# Fitting a nanobody to a KTSC domain

How does a binder grip a site that is partly greasy and partly polar? On this KTSC domain-containing protein from Alphaproteobacteria, aromatic rings lie beside a helix and loop rich in charged and hydrogen-bonding groups. A binder has to cover the rings without leaving buried polar atoms unpaired.

Target sequence: MHVDSEAIEDIDYEARRKRLLVRFTSGERYAYADVPGEVHRSFLDADSKGRFFHQHIDGRYRYERLRG

Starting nanobody (VHH): QVQLVESGGGLVQTGDSLRLSCAASGRTSSISNMGWFRQAPGKERELVAAIGAAPGLAYYADFAKGRFTISRDNAKNMLYLRMSSLKPEDTAVYYCAAKRPGRAGLGPENYAYWGQGTQVTVSS

Modelled complex:
Amino acid sequence: MHVDSEAIEDIDYEARRKRLLVRFTSGERYAYADVPGEVHRSFLDADSKGRFFHQHIDGRYRYERLRG
Amino acid sequence: QVQLVESGGGLVQTGDSLRLSCAASGRTSSISNMGWFRQAPGKERELVAAIGAAPGLAYYADFAKGRFTISRDNAKNMLYLRMSSLKPEDTAVYYCAAKRPGRAGLGPENYAYWGQGTQVTVSS
Repeated sequence: MHVDSEAIEDIDYEARRKRLLVRFTSGERYAYADVPGEVHRSFLDADSKGRFFHQHIDGRYRYERLRG
Repeated sequence: QVQLVESGGGLVQTGDSLRLSCAASGRTSSISNMGWFRQAPGKERELVAAIGAAPGLAYYADFAKGRFTISRDNAKNMLYLRMSSLKPEDTAVYYCAAKRPGRAGLGPENYAYWGQGTQVTVSS
């Protein structure tokens, strides 16, 4: 059984702040700082959101966990 | 300085389960993502599974999906790999690895800290 990372529910981006917002299926939300618009667009176009997240985002950008 | 020490390897039979553990010590605030890699004789080191610090999102290589589960206990500085339905082709040295903050990527070149490895041998 192959499970691609289906753990990402929503992706939003605040272009003026370069702030990438990700909501995970756990219910947790995170904000990633200084994410270029190109990275956001590539994220939306990726065949596997989970793989893209691990390959290009996770560990690269400063982040904060959001309430709710 | 971060030290990673794996344990739980051994000789098992096809179909068995095994749980690997990795204890991290030292400057653990210098650790972001962690992962398990494996290397069989004559082969390149390959990713088995990776897990982020926050969120604790897991990623699995295709051969591991459905059989292996990575987990992480940040309070205890432990990383785990539960392996089930083991096959002879899973025979390898398994390495715990950890990244510094600021580095993305799934390949071994992105990991700064490595354990010495634990042998897993799966017999027919």

Residues are numbered sequentially along each chain, not by an antibody scheme. All structures and changes in binding here are computed, and none has been checked by experiment.

At the start, the binder's CDR2 loop covers the target's F24, Y30, F53 and Y63, while CDR3 follows the target from H54 to G59. Each step is compared with the parent sequence, the best design so far.

## Step 1: A54I

Does a larger side chain suit this CDR2 position?

Result: A54I underperforms in silico. The binder's alanine rests against the target's Y63. Isoleucine offers the ring more hydrocarbon, but its branch may not fit. With no reliable pose for the variant, that remains an inference.

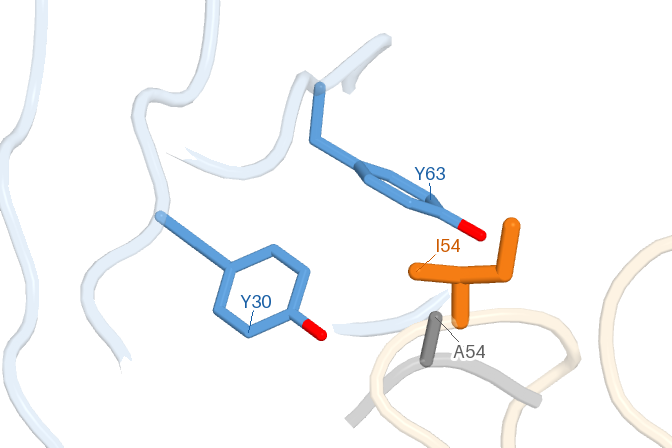
A54I near target Y30 and Y63, with the old side chain in gray, the new one in orange and target residues in blue. These views use one predicted model apiece and draw its polar contacts as dashes; the text counts only contacts that most of the models share.

## Step 2: A104K+G105L+L106F

What happens when three neighbors in CDR3 all grow?

Result: The modelled interaction gets weaker. In the parent, A104 touches target H56, G105 forms backbone hydrogen bonds with target H54 and Q55, and L106 lies against target R51 and H54. Extra bulk could disturb this close approach, but the variant's placement is uncertain and no single substitution can be blamed.

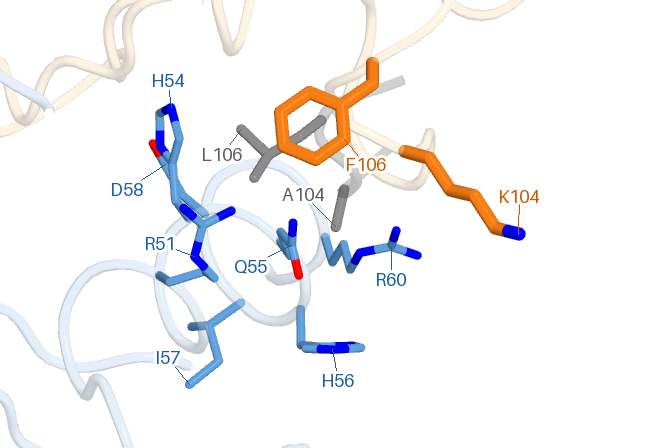
L106F and A104K near target R51, H54, Q55 and H56.

## Step 3: A58G

Does it matter if this CDR2 alanine loses its methyl group?

Result: A58G performs about the same in silico, and the parent stays. The alanine hydrogen-bonds to target H54 through its backbone, which glycine could also do, although the variant yields no dependable structure to show it.

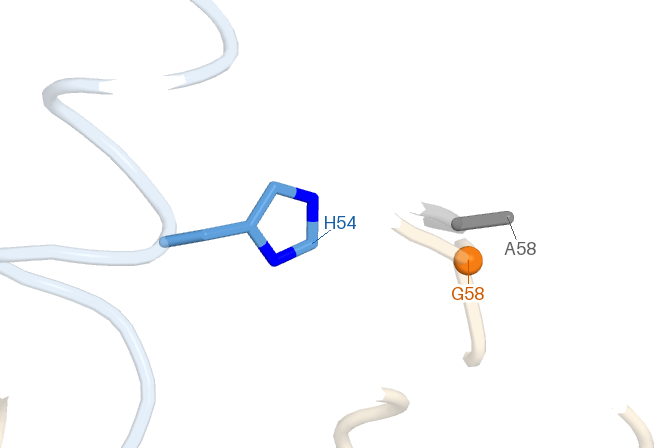
A58G beside target H54.

## Step 4: A104P

How does proline fare in CDR3?

Result: The variant underperforms in silico. Binder A104 touches target H56 and sits among residues that bond to the target through their backbone. Proline may bend that stretch unfavorably, though its pose is unresolved.

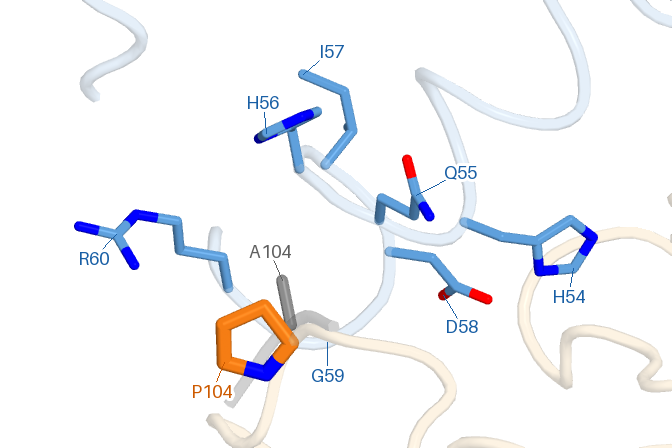
A104P near the target segment from H54 to R60.

## Step 5: G102F

What does an aromatic ring do in place of this CDR3 glycine?

Result: The modelled interaction is essentially unchanged. Binder F102 keeps the backbone hydrogen bond to target G59 and adds packing against target R62. The extra contact brings no clear benefit, so the glycine stays.

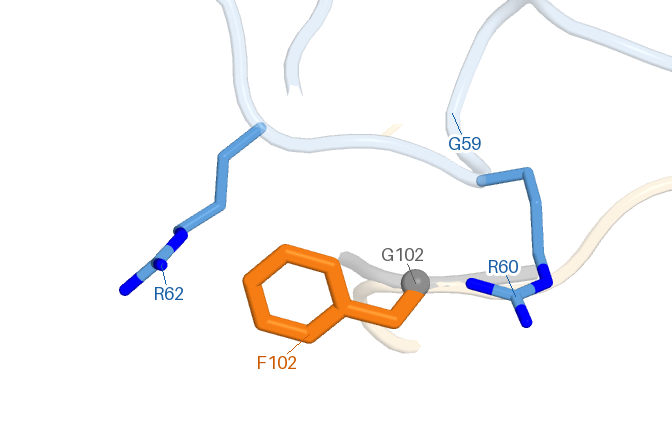
G102F with target G59, R60 and R62.

## Step 6: L106N

Can a polar residue of similar size stand in for this CDR3 leucine?

Result: L106N weakens the modelled interaction. The leucine lies against target R51 and H54, whose side chains offer flat and aliphatic surfaces despite their polarity. Asparagine probably covers these less well, but the model cannot place the variant with confidence.

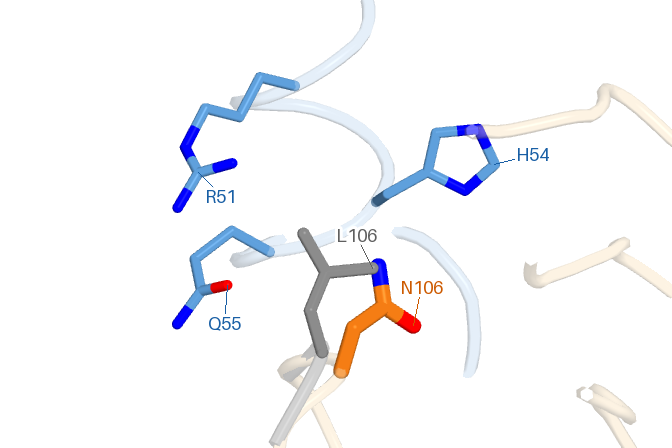
L106N, laid onto the earlier design's pose, with target R51, H54 and Q55.

## Step 7: L57F

Is phenylalanine a match for this CDR2 leucine?

Result: L57F underperforms its parent in silico. Binder L57 nestles among target A7, F24, F53 and H54. A rigid ring may be the wrong shape for that hydrophobic hollow, though no trustworthy pose emerges to confirm it.

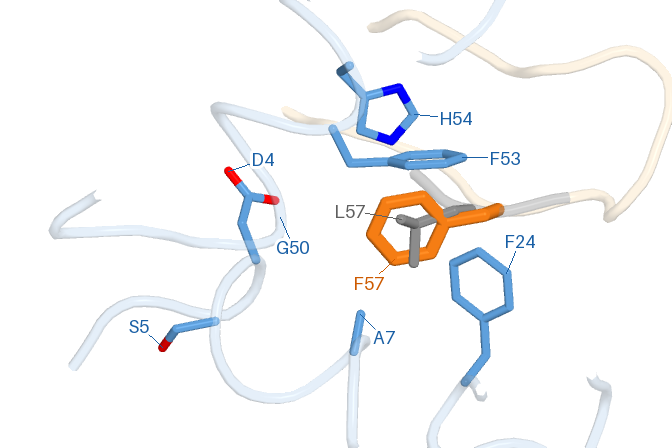
L57F near target A7, F24, F53 and H54.

## Step 8: A58P

How does proline fare in CDR2?

Result: A58P outperforms the parent by a wide margin in silico and is carried forward. The backbone hydrogen bond to target H54 persists, and N33 in the binder's CDR1 gains packing against target D58. Proline restricts backbone rotation, so it may hold CDR2 in a shape that suits the site.

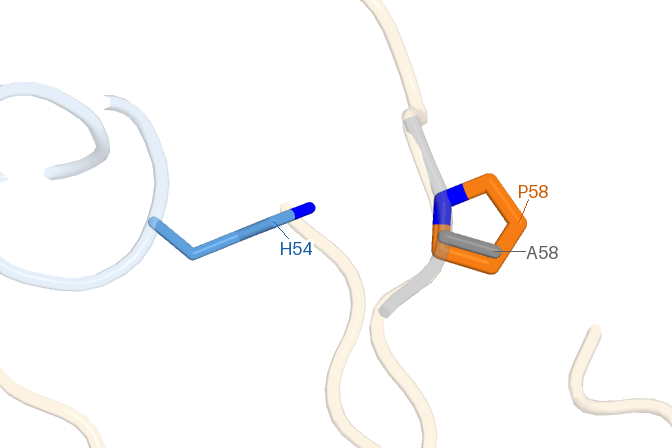
A58P beside target H54.

## Step 9: A54I

What does this substitution do with P58 in the binder?

Result: The modelled interaction gets much weaker. Binder A54 now touches both Y30 and Y63 of the target, while the isoleucine variant has no reliable pose. The space by these rings may suit only a small side chain.

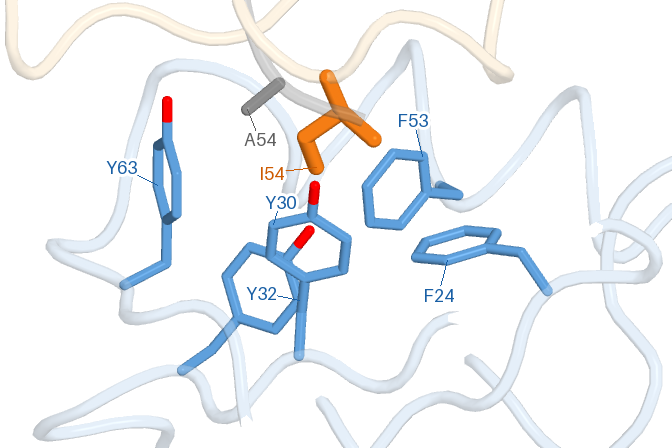
A54I near target F24, Y30 and Y63.

## Step 10: S29F+G56Q+R103Q

What comes of changing one residue in each CDR?

Result: The modelled interaction gets much stronger, and this variant becomes the parent sequence. Binder positions 29 and 56 make no lasting target contact before or after. Q103 only grazes target D58 and G59, giving up the arginine's backbone hydrogen bond to G59. Binder N33 trades its packing and its bond to the backbone of target D58 for a side-chain hydrogen bond, and binder A104 leaves target H56.

These contacts do not explain the gain, and none of the substitutions can take individual credit.

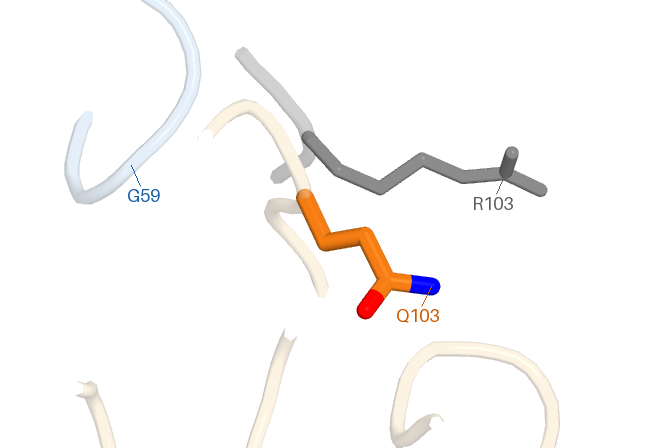
R103Q beside target G59.

## Step 11: G52N+L57T+G105S

How are small polar side chains received in CDR2 and CDR3?

Result: This trio underperforms badly in silico and cannot be placed reliably. Threonine offers less hydrocarbon than L57 to target F24 and F53. The other substitutions add side chains where the binder's glycines skim target D58 and bond to target H54 and Q55. Any of these could be responsible.

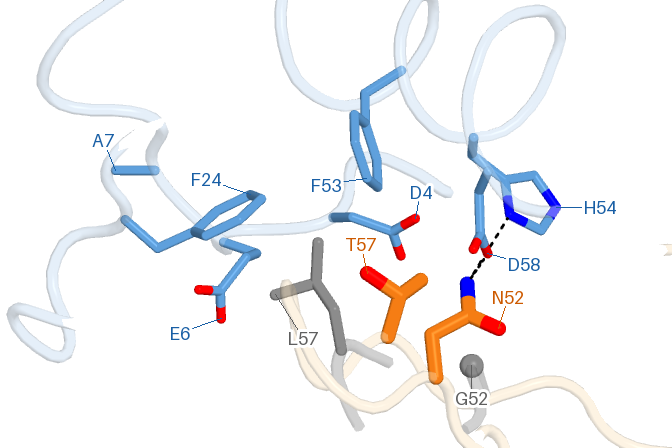
L57T and G52N near target F24, F53, H54 and D58.

## Step 12: N33L+P55R+L57I

What if CDR1 gains a leucine while CDR2 gains an arginine and an isoleucine?

Result: The modelled interaction is far weaker, with no settled pose. Leucine cannot reproduce N33's side-chain hydrogen bond to target D58. Arginine brings charge where P55 sits against target F24, Y30 and F53, and isoleucine reshapes the neighboring hydrophobic contact. Their effects cannot be separated.

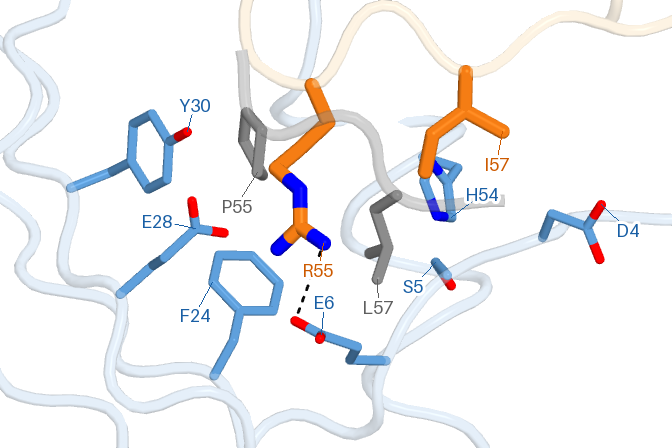
P55R and L57I near target F24, E28, Y30 and H54.

## Step 13: L57Q+G102A+A104G

How does a glutamine in CDR2 combine with two small changes in CDR3?

Result: In silico, the variant underperforms heavily. Binder Q57 still touches target F24 and gains a backbone hydrogen bond to H54, but loses the leucine's packing on A7, F53 and H54. A102 loses the bond to target G59, and G104 gives up the alanine's packing on target R60. Binder G105 and L106 also lose hydrogen bonds to target H54 and Q55, respectively. Both loops appear to loosen, so the cause may be shared.

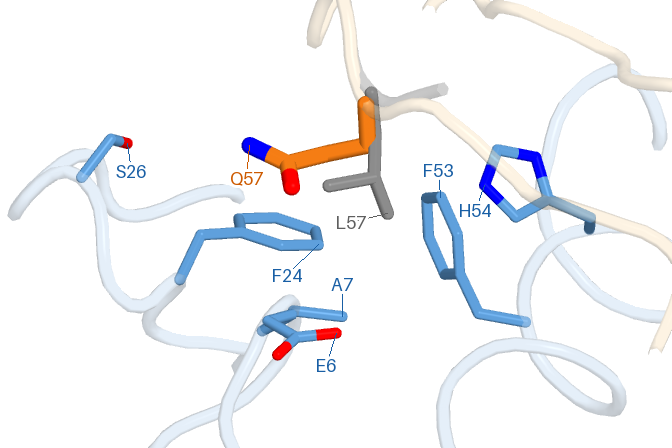
L57Q among target A7, F24, F53 and H54.

## Step 14: A54I

How does isoleucine behave here in the current parent?

Result: A54I greatly weakens the modelled interaction. Like the alanine, it touches target Y30 and Y63, so the contacts alone do not explain the drop. Strain from fitting a branched side chain would be consistent with the earlier attempts.

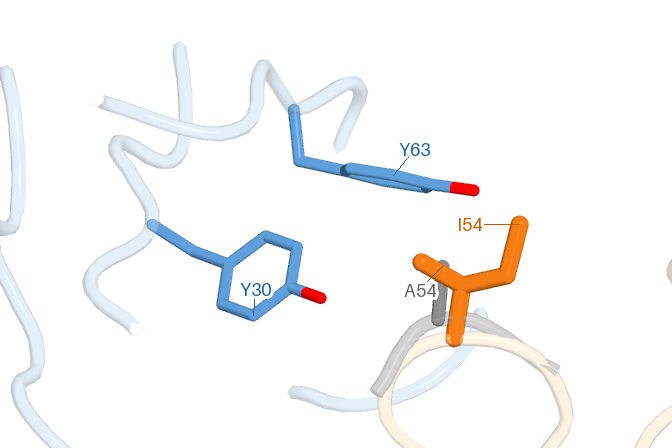
A54I with target Y30 and Y63.

## Step 15: L106I

Does swapping this CDR3 leucine for its isomer matter?

Result: L106I underperforms by a large margin in silico. Both residues lie against target R51, H54 and Q55 and make a backbone hydrogen bond to Q55, so the contacts give no reason. Taken with L106N, this suggests that leucine's shape matters as well as its hydrophobicity.

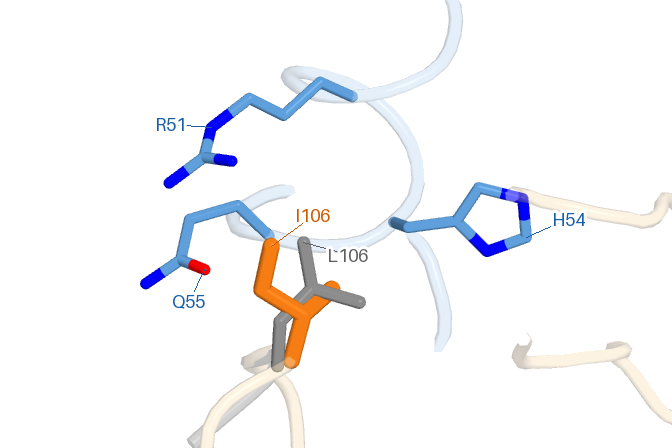
L106I with target R51, H54 and Q55.

## Step 16: N33K+P55I+L57F

What about lysine in CDR1 with larger hydrophobic residues in CDR2?

Result: The modelled interaction weakens sharply, and the pose is uncertain. Lysine could in principle pair with target D58, but it is much longer than N33. The other substitutions alter the binder's fit against target F24 and F53. L57F has already underperformed alone and may contribute here.

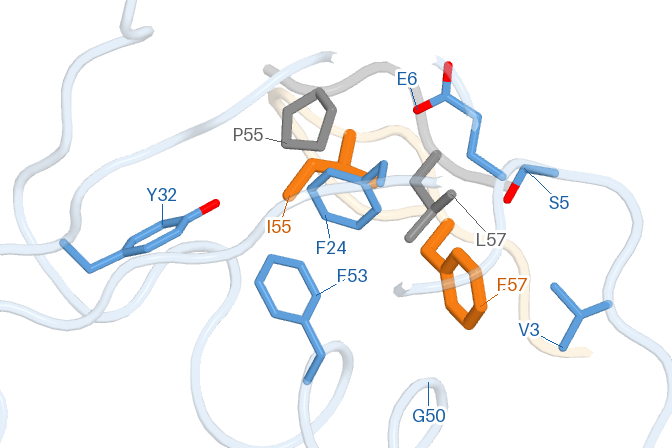
L57F and P55I near target F24, Y32 and F53.

## Step 17: A54I+Q56K+Q103R

How does A54I fare alongside two positive charges?

Result: The combination strongly underperforms in silico. Binder R103 regains its backbone hydrogen bond to target G59, and binder A104 touches target H56 again. K56, like the glutamine it replaces, finds no steady partner, while I54 keeps the alanine's contacts with target Y30 and Y63. A54I alone causes a large loss in this parent, so the charges need not be at fault.

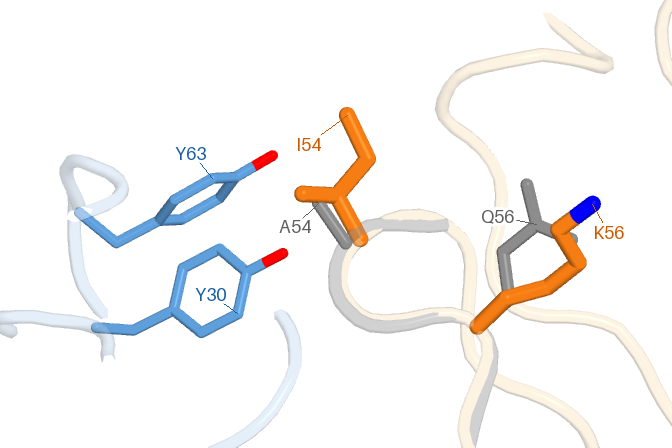
A54I and Q56K, with target Y30 and Y63.

## Step 18: P58A+K99L+Q103R

What follows from two reversions plus a leucine in CDR3?

Result: The modelled interaction becomes much weaker. Binder A58 only brushes target H54, without the proline's backbone hydrogen bond. Positions 99 and 103 stay at the fringe of the interface, and binder A104 regains target H56. Removing the proline is a plausible cause given step 8, but it is not isolated here.

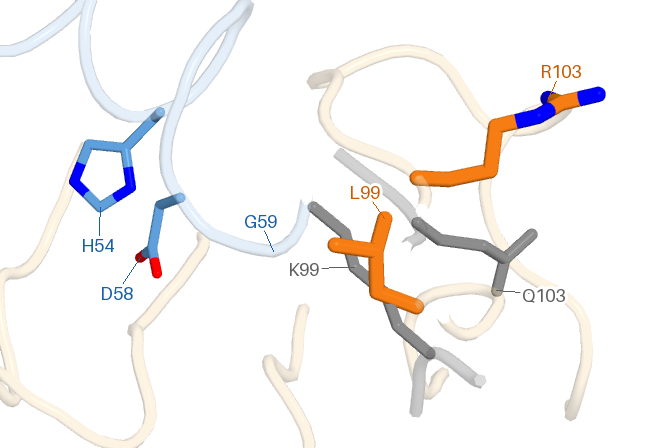
Q103R and K99L near target H54, D58 and G59.

## Step 19: Y59F

Does this CDR2 tyrosine need its hydroxyl group?

Result: Y59F performs about level with the parent in silico and is not adopted. The hydrogen bond to target R51 disappears, while the ring stays against R51 and H54. Packing therefore seems to be this residue's main contribution.

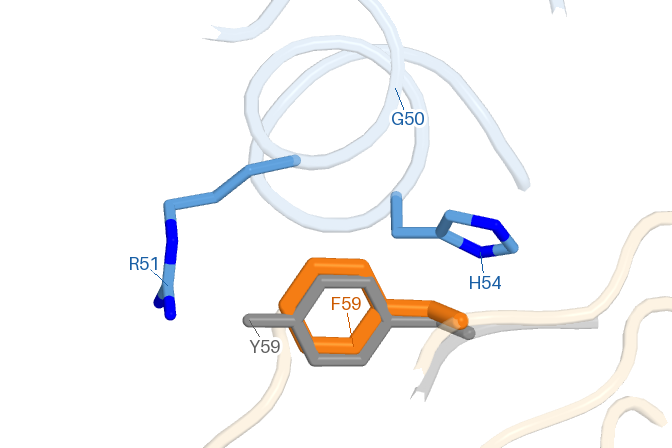
Y59F with target G50, R51 and H54.

## The overall design

The best design comes from step 10 and carries S29F+G56Q+A58P+R103Q. It far outperforms the starting nanobody in silico, with a confidently predicted interface.

Final sequence: QVQLVESGGGLVQTGDSLRLSCAASGRTFSISNMGWFRQAPGKERELVAAIGAAPQLPYYADFAKGRFTISRDNAKNMLYLRMSSLKPEDTAVYYCAAKRPGQAGLGPENYAYWGQGTQVTVSS

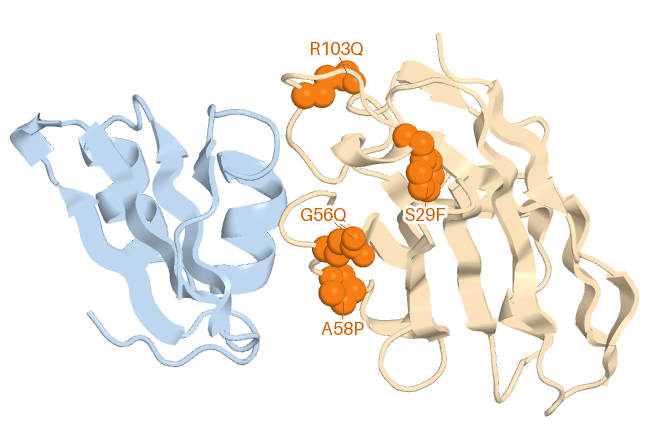
The final complex, with the target in pale blue, the binder in pale orange and side chains that differ from the start as orange spheres.

## What this target wants from a binder

The predictions favor a compact, hydrophobic CDR2: alanine at binder position 54 against target Y30 and Y63, leucine at 57 beside target F24 and F53, and proline at 58. An aromatic ring at 59 covers target R51 and H54, and its hydroxyl appears optional.

In CDR3, they favor keeping the backbone hydrogen bonds to target H54, Q55 and G59, with alanine at binder position 104 and leucine at 106. Binder N33, P55 and G105 also carry the interface, though they change only in combinations, so their individual needs are less certain. Likewise, the binder's F29, Q56 and Q103 are supported only as a set.

The substitutions the predictions most clearly disfavor are A54I, L57F, A104P, L106N and L106I. At this site, a side chain's shape appears to count for more than added hydrophobic bulk.